Nanobody design against a DUF4625 domain-containing protein from unclassified Flavobacteriales

Target sequence: MNKLLFFLSISIIFNSCEVENNKIINYPSISIINPSQELFNTGQDINIDILISHDEVIDNILYIETCECTNENFNTLELIELKNVFQNEWNYQKTISTINIPTDVMCDYNIEISAEDISGNERSKSIYFHLMSMNEN

Starting nanobody, numbered sequentially rather than by an antibody scheme: EVQLVESGGGLVQPGGSLRLSCAASGYDFSTSGSGWYRQAPGKGREFVAAIFVGGITNYADSVKGRFTISRDNSKNTVYLQMNSLRAEDTAVYYCAASRGYFVVFYYWGQGTQVTVSS

In silico complex, binder last:
Amino acid sequence: MNKLLFFLSISIIFNSCEVENNKIINYPSISIINPSQELFNTGQDINIDILISHDEVIDNILYIETCECTNENFNTLELIELKNVFQNEWNYQKTISTINIPTDVMCDYNIEISAEDISGNERSKSIYFHLMSMNEN
Amino acid sequence: EVQLVESGGGLVQPGGSLRLSCAASGYDFSTSGSGWYRQAPGKGREFVAAIFVGGITNYADSVKGRFTISRDNSKNTVYLQMNSLRAEDTAVYYCAASRGYFVVFYYWGQGTQVTVSS
């Protein structure tokens, strides 16, 4: 099983190599393989598949998953914080089941991931997606 | 200041029809979701219908086939057409709006009374 747990700080950041005075600063790389949709139909499984990699050593990882729903009884929060990781790669895979969410409940998901290396260089990404039953009267 | 002002409520006989309107101001109506909730005396607030960007709709099972949500971006107004009304539809009806791309509703109106009685 290749499940990895991640803790990251919050923001949407584009991956980049910043070049200044012929010096390249290497940052952790965050790849969100899934989800790749912004909208999911209720009853559909939502797959999370995230890869963090770095040529250097990853020190801290933070993963924050929030679900805020039109019925607050279905709100969820998952927080994973890893310190002293000392590896150059982490994978995170998870399936969110929505079968128990009523079709008249709509939800906003937000996933925030950050990774910090041993030199303090940090990369963060956020993804938003929604859950609702798409129906007609 | 965000305002949602409902109108069109009243007294109607079972089997009748009403059309509710909700005039919206103070936010970007055309890029936000809109919805209707209702609350009968002594009960919690119940979802009725929602409409989102692109015309995506969702209805509570209890109103499917009888109620239709729609909106007019040129008038910043969301509507609820209620047909085949029943006594259990009696409630205060609230207009709701989301912030931008969210589906969870943040803004609420003051409500309009709908009474279905013979």

Every structure and binding outcome described here is a computational prediction, not a measurement.

1. Q: Is the F102Y variant a stronger or weaker binder than the starting design? A: Stronger, as predicted, so it becomes the working design. In the binder's CDR3, Tyr102 rests against target Asp108, just as Phe102 does. Elsewhere, binder Asn58 gains a hydrogen bond to target Asn135, and binder Val104 now touches Asp108. A more polar ring may suit the acidic neighbour, though the hydroxyl shows no bond of its own.

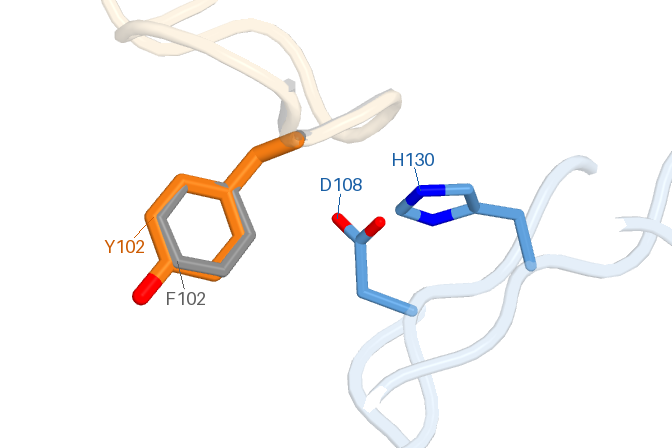
F102Y near target Asp108 and His130, with the old side chain gray, the new one orange and target residues blue. These views use one predicted model apiece and draw its polar contacts as dashes; the discussion ignores those that don't recur across predictions.

2. Q: Can I order F52A+F105Y without worrying about losing binding? A: No, predicted binding drops sharply. In the working design, CDR2's Phe52 lies against target Met106 and Met132, while CDR3's Phe105 grazes target Thr70 and Met106. The variant cannot be placed reliably. Removing a ring from the greasy methionines is a plausible cause, but the added hydroxyl could also contribute.

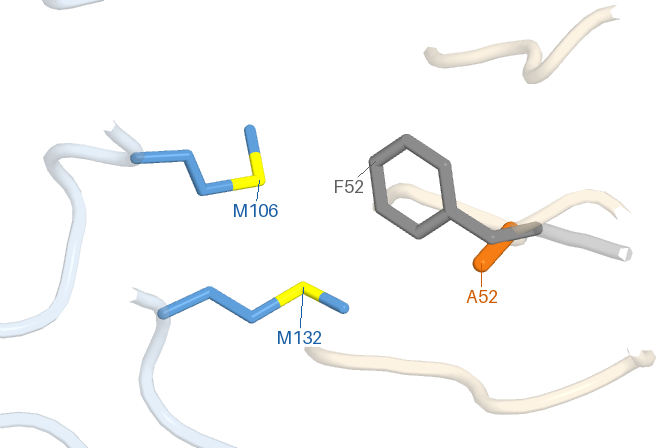
F52A beside target Met106 and Met132, with the variant overlaid on the earlier design's pose.

3. Q: Is it correct that F52L+V103Y outperforms the working design? A: Incorrect; it is predicted to bind far worse. CDR3's Val103 normally nestles against target Met106, Cys107 and His130, with a backbone hydrogen bond to target Asp108. No dependable binding arrangement emerges for the variant. Tyrosine may crowd that spot, or leucine may cover the methionines less well than Phe52.

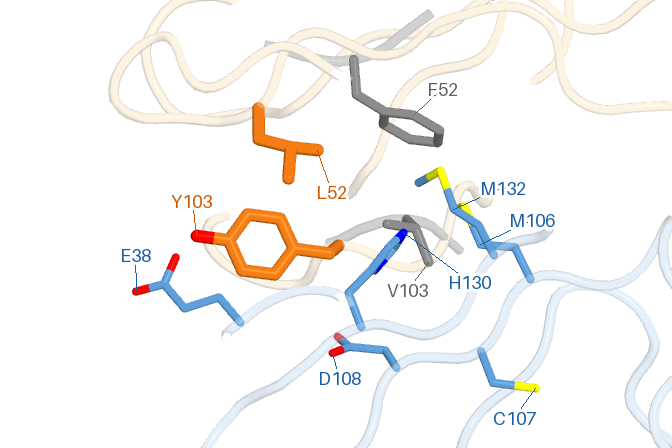
V103Y and F52L near target Met106, Cys107, His130 and Met132.

4. Q: True or false: Y59N+Y102W and the working design bind about equally? A: False; the variant is expected to bind much worse. CDR2's Tyr59 contacts target Glu136 and Asn137 and bonds through its backbone to target Asn135, while Tyr102 meets Asp108. The variant's placement is too uncertain to show whether the small polar asparagine or the bulky tryptophan is responsible.

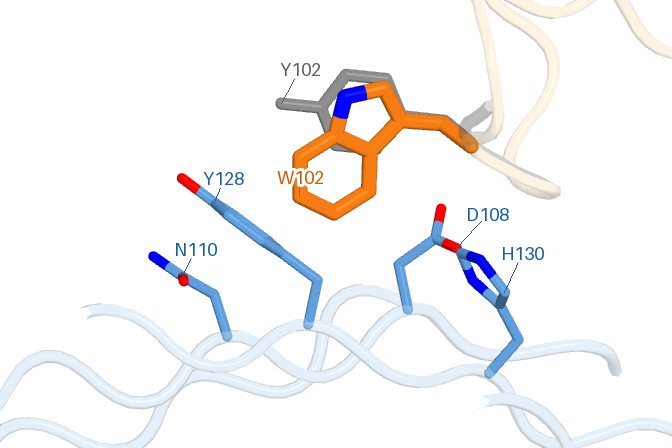
Y102W near target Asp108, Asn110, Tyr128 and His130.

5. Q: How does G55D+Y102R affect the favourability of binding? A: It goes up in the prediction, and both edits join the working design. Arg102 keeps the contact with Asp108 and adds a salt bridge to target Glu68. Binder Val104 gains contact with target Thr70, while binder Ala50 loses target Met106. Positive charge suits this acidic patch, and CDR2 position 55 has no steady contact as glycine or aspartate, but neither edit is tested alone.

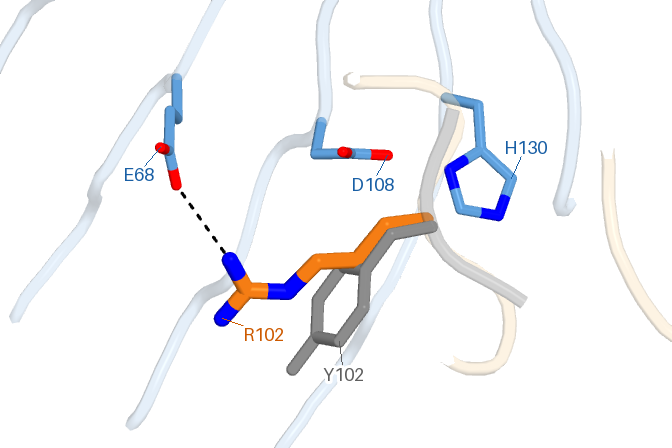
Y102R near target Glu68, Asp108 and His130.

6. Q: Does Y59V+Y101R damage the interface? A: No, it likely benefits binding, and both edits are carried forward. Val59 gives up Glu136 but retains the Asn137 contact and the backbone bond to Asn135. In CDR3, Arg101 preserves tyrosine's backbone bond to His130 and adds a salt bridge with target Glu38.

Other contacts shift too. Binder Ile56 reaches Met132, binder Thr57 touches Asn137, and the backbone of framework Ile69 replaces binder Thr68 in bonding to Asn137. Asn58 loses its bond to target Ser133, and Val103 loses contact with Met132. The gain could come from the new charge pair, this rearrangement, or both.

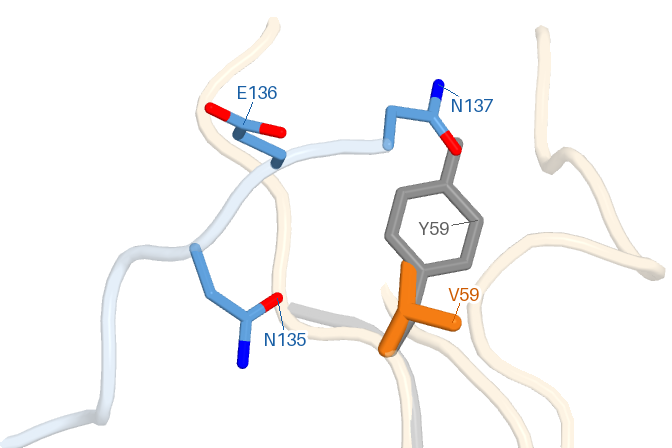
Y59V beside target Asn135, Glu136 and Asn137.

7. Q: Is V104A+Y106R a stronger or weaker binder than the working design? A: Far weaker, by prediction. CDR3's Val104 sits against target Glu68, Cys69 and Asp108, and its backbone bonds to Asp108. Binder Tyr106, in the same loop, has no lasting contact. The variant finds no convincing fit, perhaps because alanine fills too little space, although arginine could also disturb the loop.

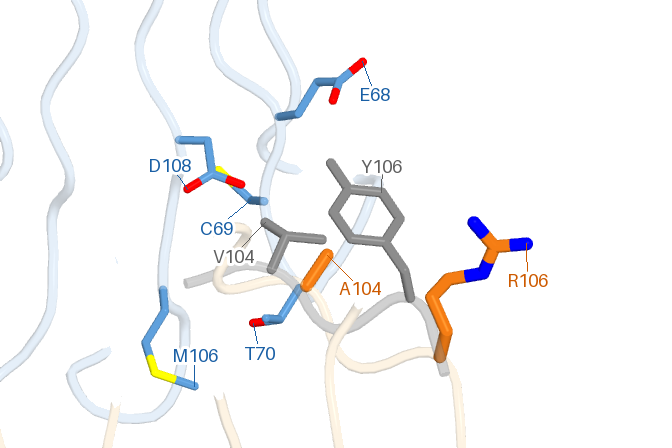
V104A and Y106R near target Glu68, Cys69, Thr70, Met106 and Asp108.

8. Q: Can I order F52N without worrying about losing binding? A: No, computed binding falls steeply. Where Phe52 covers Met106 and Met132, Asn52 only brushes target Leu39 and Met132. Asn58 picks up Met132, but Ile56 loses it, and both Thr57 and Ile69 let go of Asn137. This single edit suggests that the methionines need a large nonpolar partner, which may also steady the neighbouring contacts.

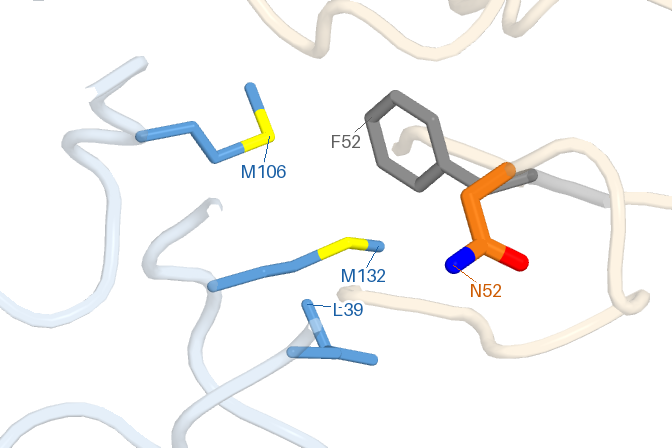
F52N near target Leu39, Met106 and Met132.

9. Q: Is it correct that V104D outperforms the working design? A: Incorrect; its predicted binding is much poorer, with no trustworthy placement on the target. Aspartate puts a negative charge where valine meets Glu68, Cys69 and Asp108. Repulsion from the two acids and loss of nonpolar contact are both reasonable explanations.

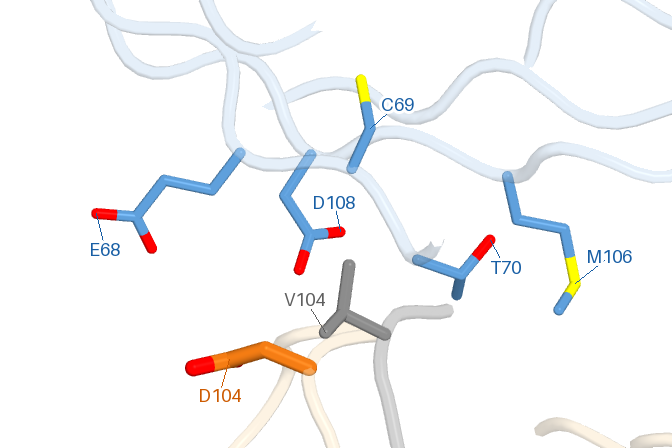
V104D near target Glu68, Cys69 and Asp108.

10. Q: True or false: F105H and the working design bind about equally? A: False; the variant is modelled as binding far worse. In the working design, Phe105 leans on target Met106, whereas the histidine variant has no well-defined position. A smaller, more polar ring probably suits methionine poorly, though Phe105 may also support the shape of CDR3.

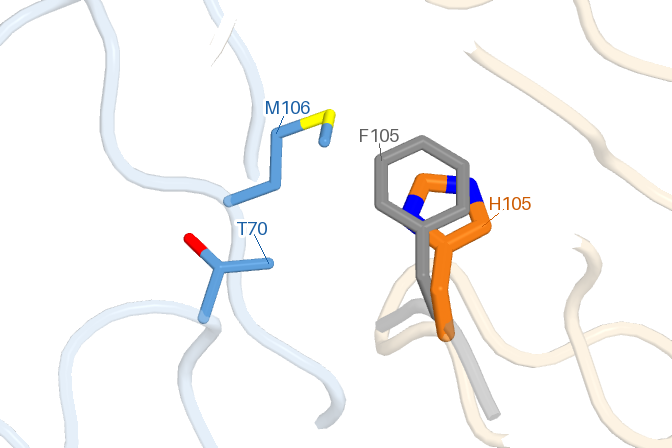
F105H beside target Thr70 and Met106.

11. Q: How does F105K+Y106R affect the favourability of binding? A: It is predicted to go down a long way, and the complex cannot be modelled with confidence. Lysine replaces the ring on target Met106, and arginine replaces a tyrosine with no steady contact. Losing Phe105 could be enough, as step 10 suggests, but Y106R is never tested alone.

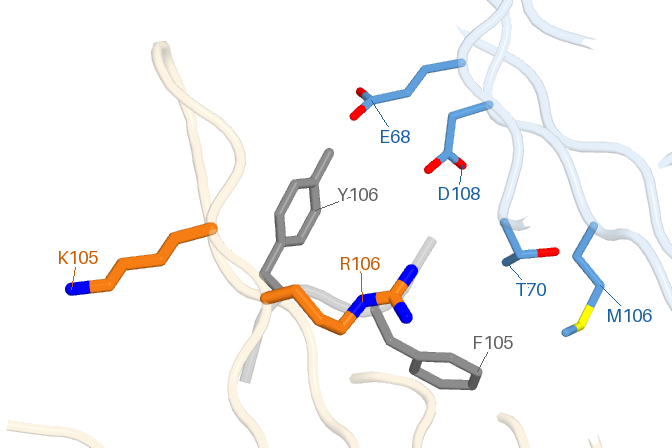
Y106R and F105K near target Glu68, Thr70, Met106 and Asp108, overlaid on the earlier design's pose.

12. Q: Does R101S+V103F damage the interface? A: Yes, binding likely suffers badly. Ser101 loses the Glu38 salt bridge and the backbone bond to His130, which it now only skims. Phe103 keeps Met106, His130 and the Asp108 bond, loses Cys107, and reaches target Leu39, Leu131 and Met132. In CDR2, Thr57 loses its bonds to Asn135, and Ile56 loses target Met134. The larger ring may push the binder out of register despite touching more residues, though serine's part is not isolated.

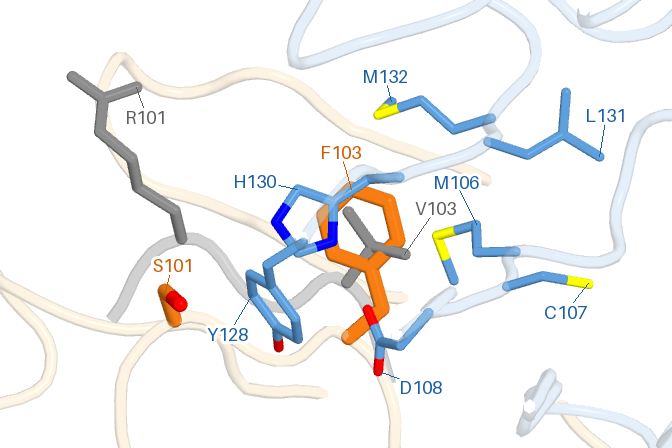
V103F and R101S near target Met106, Cys107, His130, Leu131 and Met132.

13. Q: Is F52T+V103K a stronger or weaker binder than the working design? A: Much weaker, according to the prediction, which yields no credible arrangement. Threonine removes the ring from Met106 and Met132, and lysine brings length and charge to valine's spot by Cys107 and His130. Either could upset this largely nonpolar packing.

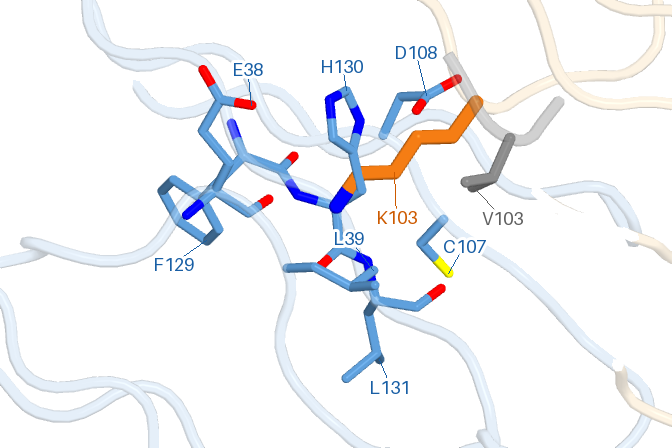
V103K near target Cys107, Asp108 and His130, overlaid on the earlier design's pose.

14. Q: Can I order R101N without worrying about losing binding? A: Yes, predicted binding holds about steady, and the working design keeps Arg101. Asn101 gives up the Glu38 salt bridge but retains the backbone bond to His130, while Ile56 loses contact with Leu39. The salt bridge apparently adds little, which cautions against crediting it for step 6.

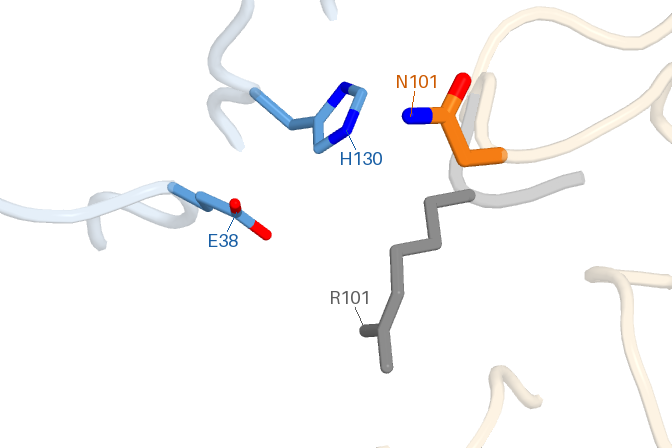
R101N beside target Glu38 and His130.

15. Q: Is it correct that R101E outperforms the working design? A: Incorrect; predicted performance is on par, so the edit is not kept. Glu101 loses both the salt bridge and the backbone bond, only just reaching His130, and Val59 loses contact with Asn137. The contacts do not explain why this costs so little. Position 101 seems tolerant even of charge reversal, making Phe103 the likelier cause in step 12.

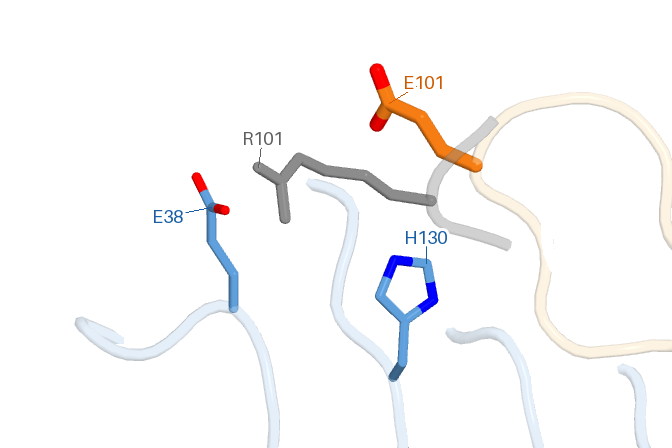
R101E beside target Glu38 and His130.

The best design overall comes from step 6 and carries G55D+Y59V+Y101R+F102R. It is predicted to bind far better than the start, with moderate confidence in the modelled interface.

Final sequence: EVQLVESGGGLVQPGGSLRLSCAASGYDFSTSGSGWYRQAPGKGREFVAAIFVGDITNVADSVKGRFTISRDNSKNTVYLQMNSLRAEDTAVYYCAASRGRRVVFYYWGQGTQVTVSS

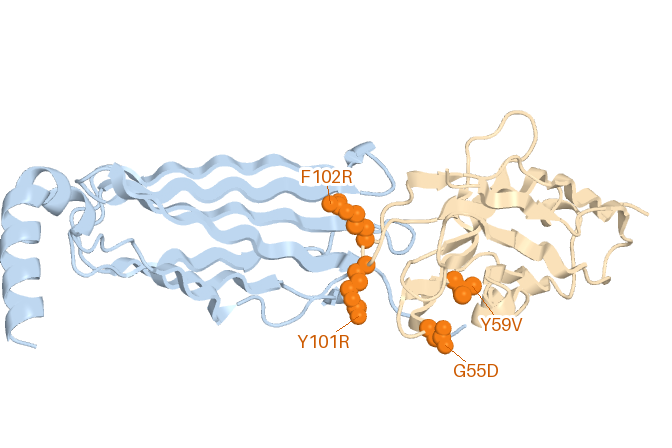
The whole final complex, with the target pale blue, the binder pale orange and side chains that differ from the start as orange spheres.

What does this target want from a binder? The predictions favor nonpolar cover for target Met106 and Met132. Binder Phe52 meets both, while Phe105 and framework Phe47 also rest on Met106. They favor compact valines at binder positions 103 and 104, whose backbones bond to target Asp108. Binder residues 57 to 59 and Ile69 hold the target's tail around Asn135 and Asn137, largely through backbone bonds.

There is more freedom at binder positions 101 and 102. Arginine, asparagine and glutamate perform similarly at 101. At 102, beside Asp108, tyrosine is favored over phenylalanine. Arginine also fits there, though it arrives with another edit and its Glu68 salt bridge is absent from the final model.

The predictions argue most directly against polar replacements for Phe52 or Phe105, and against negative charge at binder position 104. Paired edits also suggest avoiding bulky or charged residues at 103 and shrinking Phe52 or Val104.